# Designing a minibinder for a cupin domain-containing protein

The target is a cupin domain-containing protein from Caulobacteraceae.

Target sequence: MTMIALKAGVAVPELTAWGSPETMGGATLEGDVQISGRTLLGTGRSRQSAGWYAATKGRFRLVYPFQEYATLIEGSLSLTDEATGETVWFEPGDSWIIPKGTPMIWEIHDERAVKHFMVSFDDL

Starting binder sequence: DELELDPEVEDLIREMMEEYGMSREKAIVAIRYLKKKGYSVAQIKKFLGFIGMIIKEFYDNNYDELKEQ

Here is the predicted structure of the unmutated complex.
Amino acid sequence: MTMIALKAGVAVPELTAWGSPETMGGATLEGDVQISGRTLLGTGRSRQSAGWYAATKGRFRLVYPFQEYATLIEGSLSLTDEATGETVWFEPGDSWIIPKGTPMIWEIHDERAVKHFMVSFDDL
Amino acid sequence: DELELDPEVEDLIREMMEEYGMSREKAIVAIRYLKKKGYSVAQIKKFLGFIGMIIKEFYDNNYDELKEQ
Repeated sequence: MTMIALKAGVAVPELTAWGSPETMGGATLEGDVQISGRTLLGTGRSRQSAGWYAATKGRFRLVYPFQEYATLIEGSLSLTDEATGETVWFEPGDSWIIPKGTPMIWEIHDERAVKHFMVSFDDL
Repeated sequence: DELELDPEVEDLIREMMEEYGMSREKAIVAIRYLKKKGYSVAQIKKFLGFIGMIIKEFYDNNYDELKEQ
């Protein structure tokens, strides 16, 4: 495996349906959120992976099962940390780091939000 | 349990146990929950291939709550 470049402005590739927030242990709060993605490093069985993720317009709750570093690529997204009550808005180019176990609310304000992600199920 | 008698469900349970290390009871609860949300056995099997570790961790950590649904 060689370097995979994730350059700004590259068109979002074809993504595979990953179901709804419920398939990922979340709960849909509003709308009909559909999740899709493409793993670039690792597999669905890997304890670490990286790739593309998209979620359509709506709101959902998820207690993060992994550590995540991610960058928003497309859309308007707000994230609420339910442990602190803090809500932060993100635009394309913005990044976040979410520790494993954090109870988060995702709200997708446009047709979809797209991110690049790196996750790990292991403690750090 | 009628889920346990379906050959397709039994194959899915075996995959969840062997490839992801889930207990049989946790695998059954996960399948029941996702079927209740409208997903077929075929769709659940496909999701394991893409996000299986997420599914395993969620159902491992939330079994007591989910088995009552």

All structures here are predicted, and the outcomes are computed from their interfaces rather than measured.

## Helix 3 and the surface around target W18

The first mutant combines F50E and I54V in binder helix 3. F50 lies against target T16 and W18, and I54 against target M24, F66 and F121. The pair is expected to enhance affinity greatly and becomes the parent sequence. V54 keeps the same partners, while E50 preserves the packing and adds a hydrogen bond to target W18. Glutamate may suit this spot because its stem can pack while its carboxylate accepts a hydrogen bond.

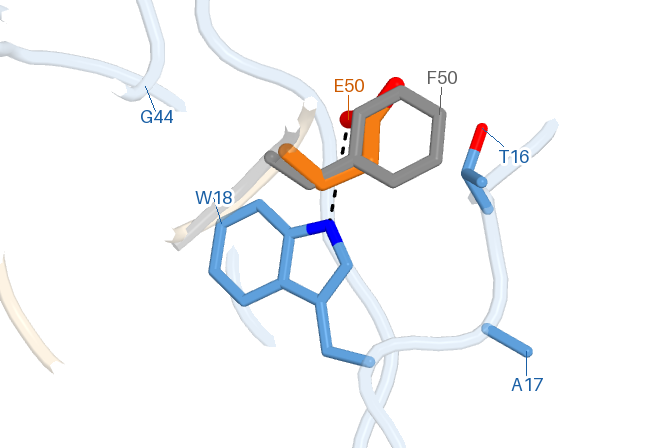
F50E beside target T16, A17, W18 and G44, with the old side chain gray, the new one orange and target residues blue. Here and below, any dashes link polar atoms that lie close in one sampled model; the text goes by what most predictions agree on, which may be fewer bonds.

Y59V replaces a helix 3 tyrosine that only grazes target E22. This mutant ranks higher and is carried forward. V59 has no lasting target contact, so the benefit is probably indirect. Binder Y33 gains a hydrogen bond to the backbone of target E22, and binder E57 meets target P65 while switching its salt bridge from target R47 to K100.

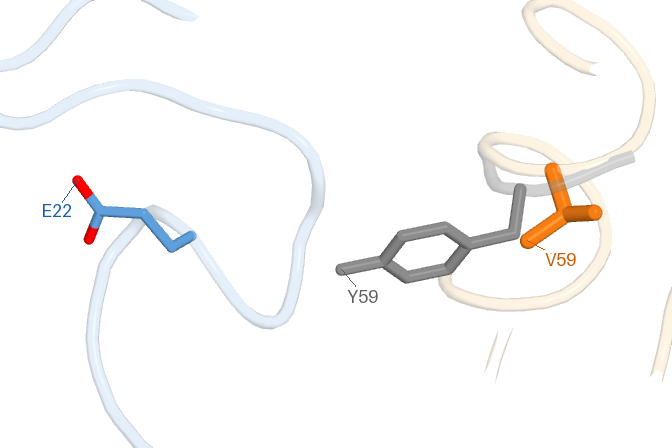
Y59V with target E22.

Next come E19Q, F47M and I51T. In helix 1, E19 forms a salt bridge with target R45. In helix 3, F47 covers target W18, G19 and T23, and I51 touches target W18 and M24. The mutant ranks far lower than the parent sequence. Q19 merely rests against target R45, M47 and T51 reach only target W18, and binder E50 loses its hydrogen bond to that tryptophan. Thinner hydrophobic packing may contribute.

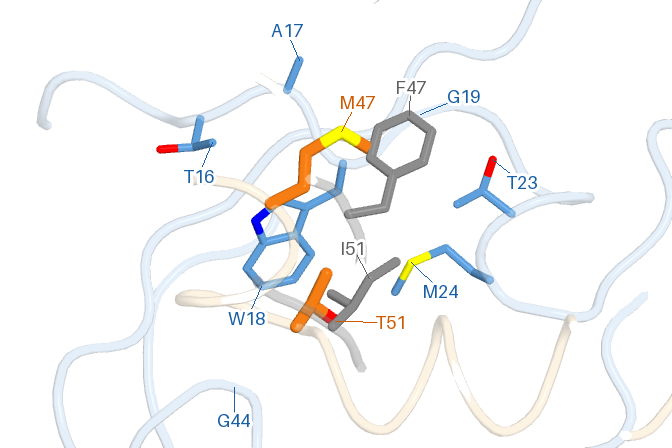
F47M and I51T near target W18, G19, T23 and M24.

## The patch around target F121 and neighboring contacts

I55L changes a helix 3 residue that brushes target T23, and E57L removes the glutamate that contacts target P65 and F121 and pairs with K100. Together they are expected to reduce affinity sharply. L55 makes no stable contact, L57 retains only target F121, and helix 2 loses several contacts with target E22 and T23. The cost may therefore extend beyond the replaced positions.

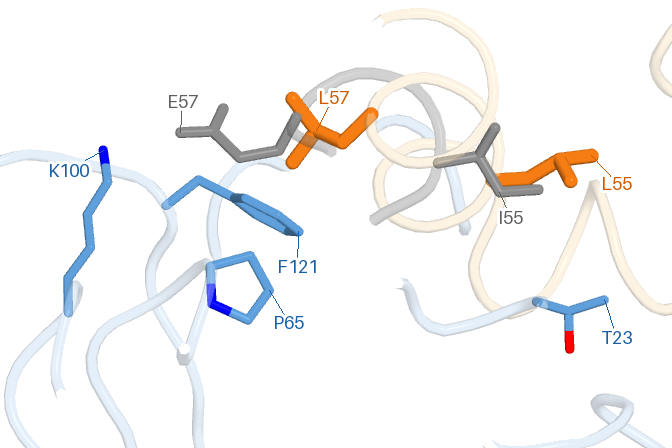
E57L and I55L with target T23, P65, K100 and F121.

Another mutant pairs E57L with M53Q. M53 lies against target R45 and F121, and its backbone hydrogen-bonds to that of target G44. The result ranks much lower. Q53 keeps the backbone bond but leaves target R45, and L57 cannot pair with target K100. Leucine may sit poorly beside that charge, or glutamine may pack less well than methionine.

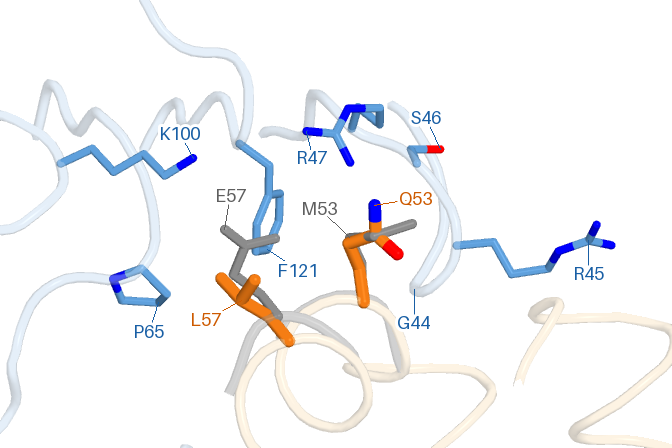
M53Q and E57L near target G44, R45, P65, K100 and F121.

F47L alone removes the ring lying across target W18, G19 and T23. Predicted affinity is essentially unchanged, and the parent sequence stays. L47 touches only target W18, and binder loop residue Y39 loses its hydrogen bonds to target S20. Evidently these contacts are dispensable here, so the reduced reach of M47 is unlikely to explain the earlier drop by itself.

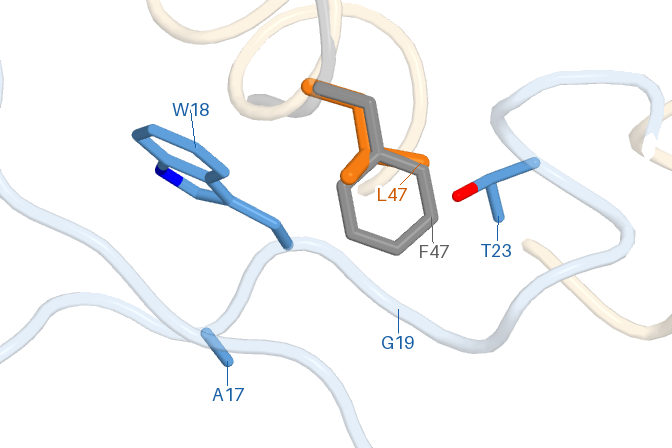
F47L beside target A17, W18, G19 and T23.

E19T and E57S replace the glutamates paired with target R45 and K100, respectively. The mutant ranks about level with the parent sequence. T19 still touches target R45 and S57 touches target F121, but both salt bridges are gone. Such pairs may contribute little because water competes for the charges. Losing the K100 bridge is thus an insufficient explanation for the E57L mutants.

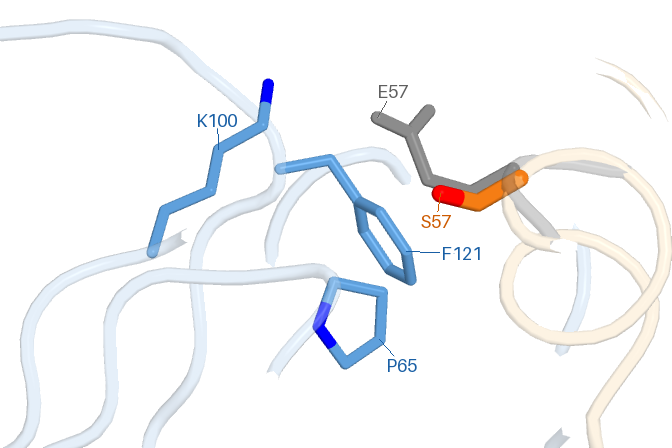
E57S with target P65, K100 and F121.

F47I and M53F alter the side chains that cover target W18, G19 and T23, and target R45 and F121, respectively. A large reduction in affinity is expected. I47 keeps only target W18, whereas F53 retains its partners and adds target R47. Binder E50 trades its hydrogen bond to target W18 for bonds to target T39. The branched isoleucine or the rigid ring may shift the helix unfavorably.

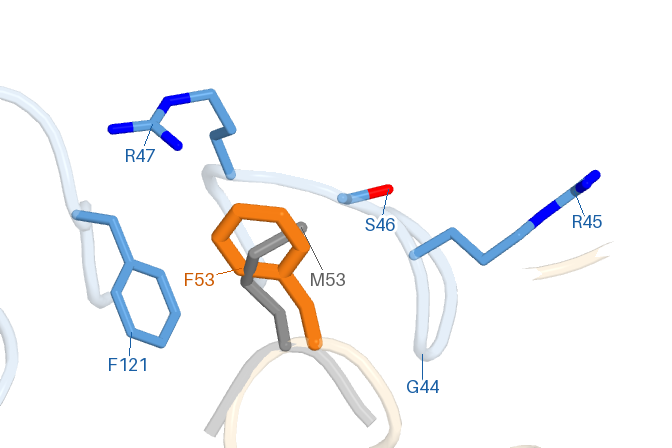
M53F near target G44, R45, S46, R47 and F121.

## Helix 2 and the region around target E22 and T23

L34A shortens a helix 2 leucine resting on target T23. It comes with F47Y, over target W18, G19 and T23, and E57Q, at the salt bridge to target K100. This combination ranks far lower. Y47 and Q57 preserve their packing, although the bridge disappears. A34 loses the target, and binder Y33 and K37 let go of target E22, suggesting that a loosened helix 2 is part of the cost.

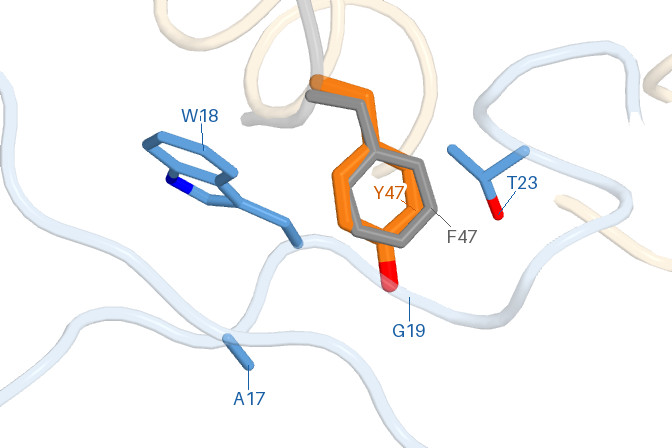
F47Y beside target A17, W18, G19 and T23.

Y33N and L34Y replace the residues that hydrogen-bond to the backbone of target E22 and pack against target T23, respectively. The ranking hardly moves, so neither is retained. N33 has no persistent contact, but Y34 both touches target T23 and hydrogen-bonds to its backbone. One tyrosine may be compensating for the other.

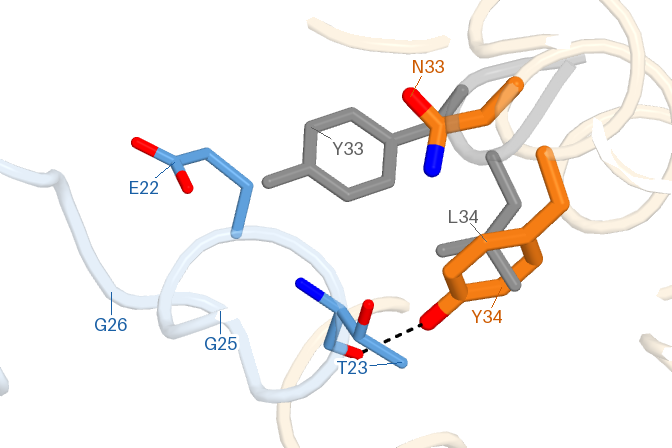
L34Y and Y33N with target E22, T23, G25 and G26.

E19D shortens the partner of target R45, while V54W enlarges the side chain facing target M24, F66 and F121. Little change in affinity is expected, and the parent sequence stands. D19 loses the salt bridge, and W54 additionally reaches target W18, Y53, F117 and V119. The site apparently has room for a large ring, but losses elsewhere, including the bond from binder E50 to target W18, may offset the gain.

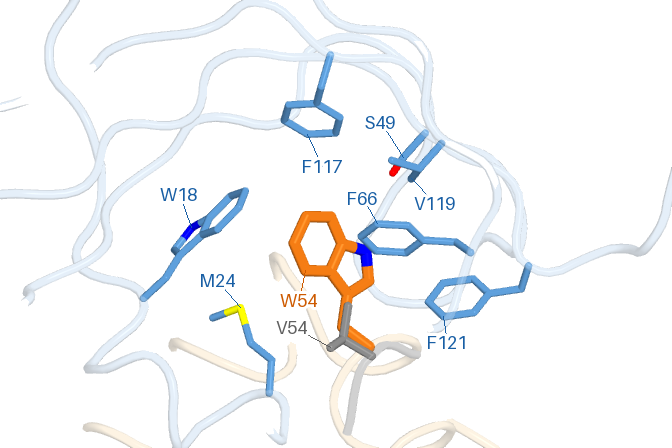
V54W among target W18, M24, F66, F117, V119 and F121.

Y20Q, I51N and F58L change residues that touch target R45, target W18 and M24, and target G25, respectively. The mutant ranks lower. Q20, in helix 1, hydrogen-bonds to the backbone of target G44, while binder G52 loses its backbone bond there. L58 still meets target G25. Like T51 before it, N51 loses target M24, which suggests that a polar side chain suits this hydrophobic spot poorly.

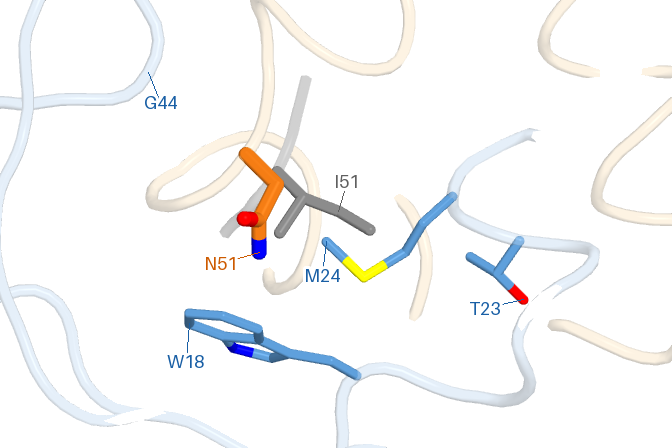
I51N near target W18, T23, M24 and G44.

Y33M and K37L replace helix 2 residues that contact target E22, and G49A alters a helix 3 glycine at the fringe of target G44. Their ranking matches that of the parent sequence, which is kept. M33 loses its hydrogen bond and only skims target T23, L37 stays against target E22, and A49 forms a backbone bond with target G44. The exchanges may cancel, and the lysine's charge appears unnecessary.

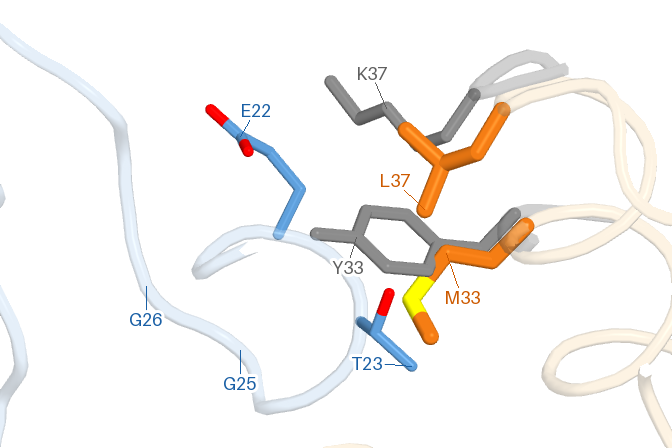
Y33M and K37L with target E22, T23, G25 and G26.

## Contacts along the length of helix 3

L48V changes a residue with no regular target contact, and E57Y replaces the glutamate beside target P65, K100 and F121. The pair is expected to enhance affinity and becomes the parent sequence. V48 remains off the interface, while Y57 packs against all of those target residues. An aromatic ring plausibly fits the proline, phenylalanine and lysine stem better than a carboxylate does, though L48V could help indirectly.

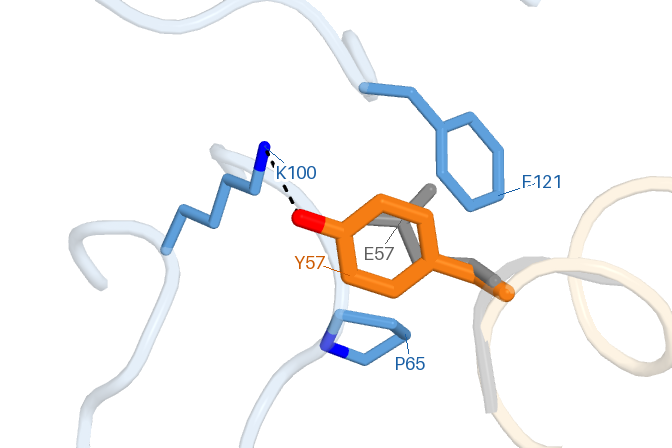
E57Y beside target P65, K100 and F121.

D1G replaces the binder's first residue, which is off the interface, and F58Y adds a hydroxyl to the ring against target G25. The mutant ranks neither higher nor lower and is set aside. G1 stays clear of the target, and Y58 keeps the same contact, apparently gaining nothing from its hydroxyl.

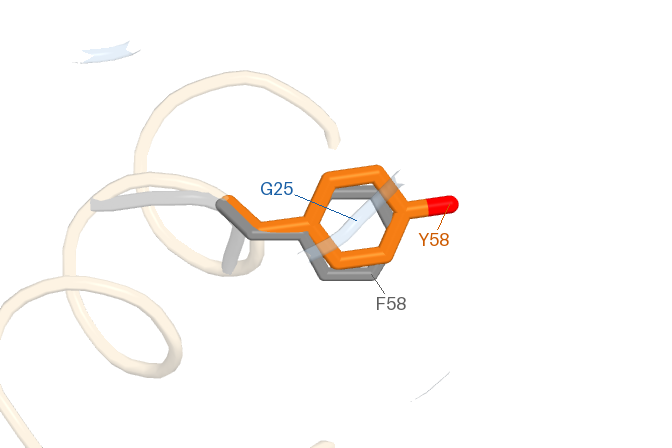
F58Y with target G25.

F58Y, again at target G25, now accompanies K36R in helix 2 and K46H in helix 3, where neither lysine holds a steady target contact. This mutant ranks higher, and all three replacements enter the parent sequence. H46 packs against target T16 and hydrogen-bonds to it and to the backbone of target A17, which binder F47 now also touches. Since R36 makes no contact and F58Y earlier appeared neutral, the histidine is the likeliest contributor, its compact polar ring suiting this strand.

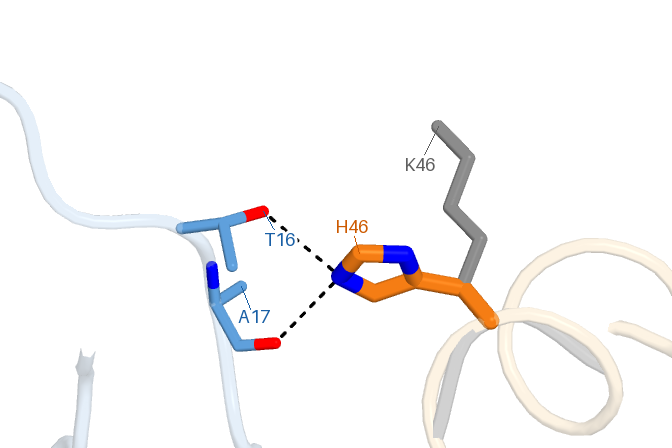
K46H beside target T16 and A17.

Y33R, F47H and M53F together replace the contacts with target E22, with target A17 through G19 and T23, and with target G44, R45 and F121. The mutant ranks far lower. Its position on the target cannot be predicted reliably, so no new contacts can explain the drop. M53F also appeared in an earlier low-ranking mutant, but is isolated in neither.

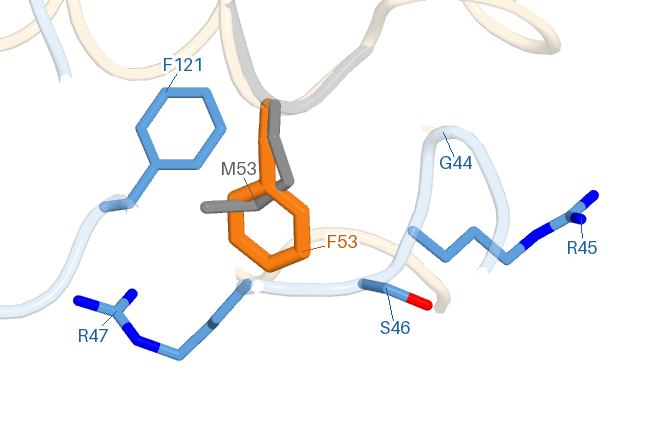
M53F with target G44, R45, S46, R47 and F121.

V54I restores the starting residue where valine now touches target M24 and F121. Affinity is expected to stay much the same, and valine is retained. I54 additionally reaches target F66. The similar outcome suggests that F50E drove the first mutant's gain, although the surrounding sequence has since changed.

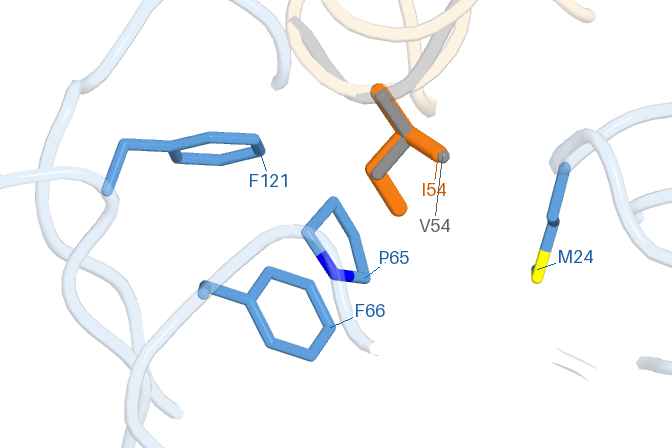
V54I near target M24, P65, F66 and F121.

L34P, G52S and V54M replace the leucine against target T23, a glycine now just grazing target G44, and the valine against target M24 and F121. The combination is expected to reduce affinity and is not kept. S52 hydrogen-bonds to the backbone of target G44, and M54 extends to target L62, P65 and F66. However, P34 loses target T23, and binder Y33 and K37 lose contacts with target E22. Proline may distort helix 2, outweighing the additions.

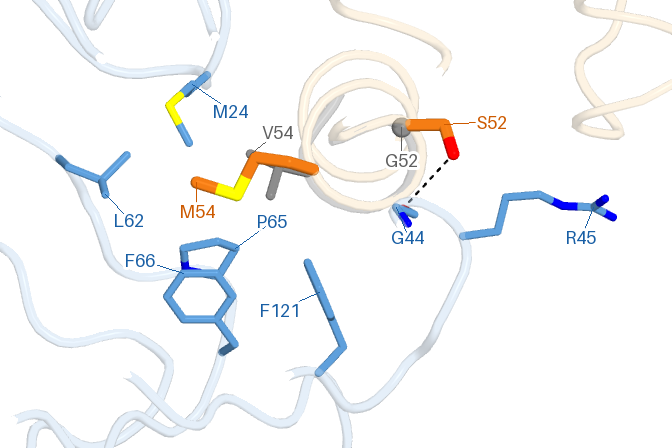
V54M and G52S near target M24, G44, L62, P65, F66 and F121.

## What the target asks of a binder

The best design carries K36R, K46H, L48V, F50E, I54V, E57Y, F58Y and Y59V. It ranks far higher than the starting binder, and its interface is predicted with confidence.

Final binder sequence: DELELDPEVEDLIREMMEEYGMSREKAIVAIRYLKRKGYSVAQIKHFVGEIGMVIKYYVDNNYDELKEQ

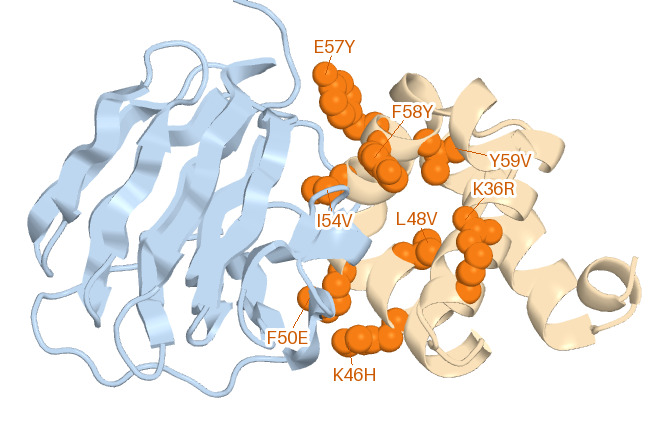
The final complex, with the target pale blue, the binder pale orange and side chains that differ from the start as orange spheres.

The predictions favor an interface carried by binder helix 3. Along target T16 to W18, they favor side chains that both pack and hydrogen-bond, as H46 and E50 do, beside phenylalanine or leucine at binder position 47. Around target M24 and F121, they favor hydrophobic I51 and M53, with valine or isoleucine sufficient at position 54. Tyrosine at 57 suits target P65 and K100, either phenylalanine or tyrosine at 58 covers target G25, and valine is preferred to tyrosine at 59. Helix 2 appears to need a substantial side chain at 34, against target T23.

The salt bridges to target R45 and K100 appear optional, and extra contacts alone do not ensure a higher rank. The predictions discourage alanine or proline at binder position 34, polar residues at 51, glutamine or phenylalanine at 53, leucine at 57, and methionine, isoleucine, tyrosine or histidine at 47. Each of these cautions is provisional, because it rests on mutants with several replacements.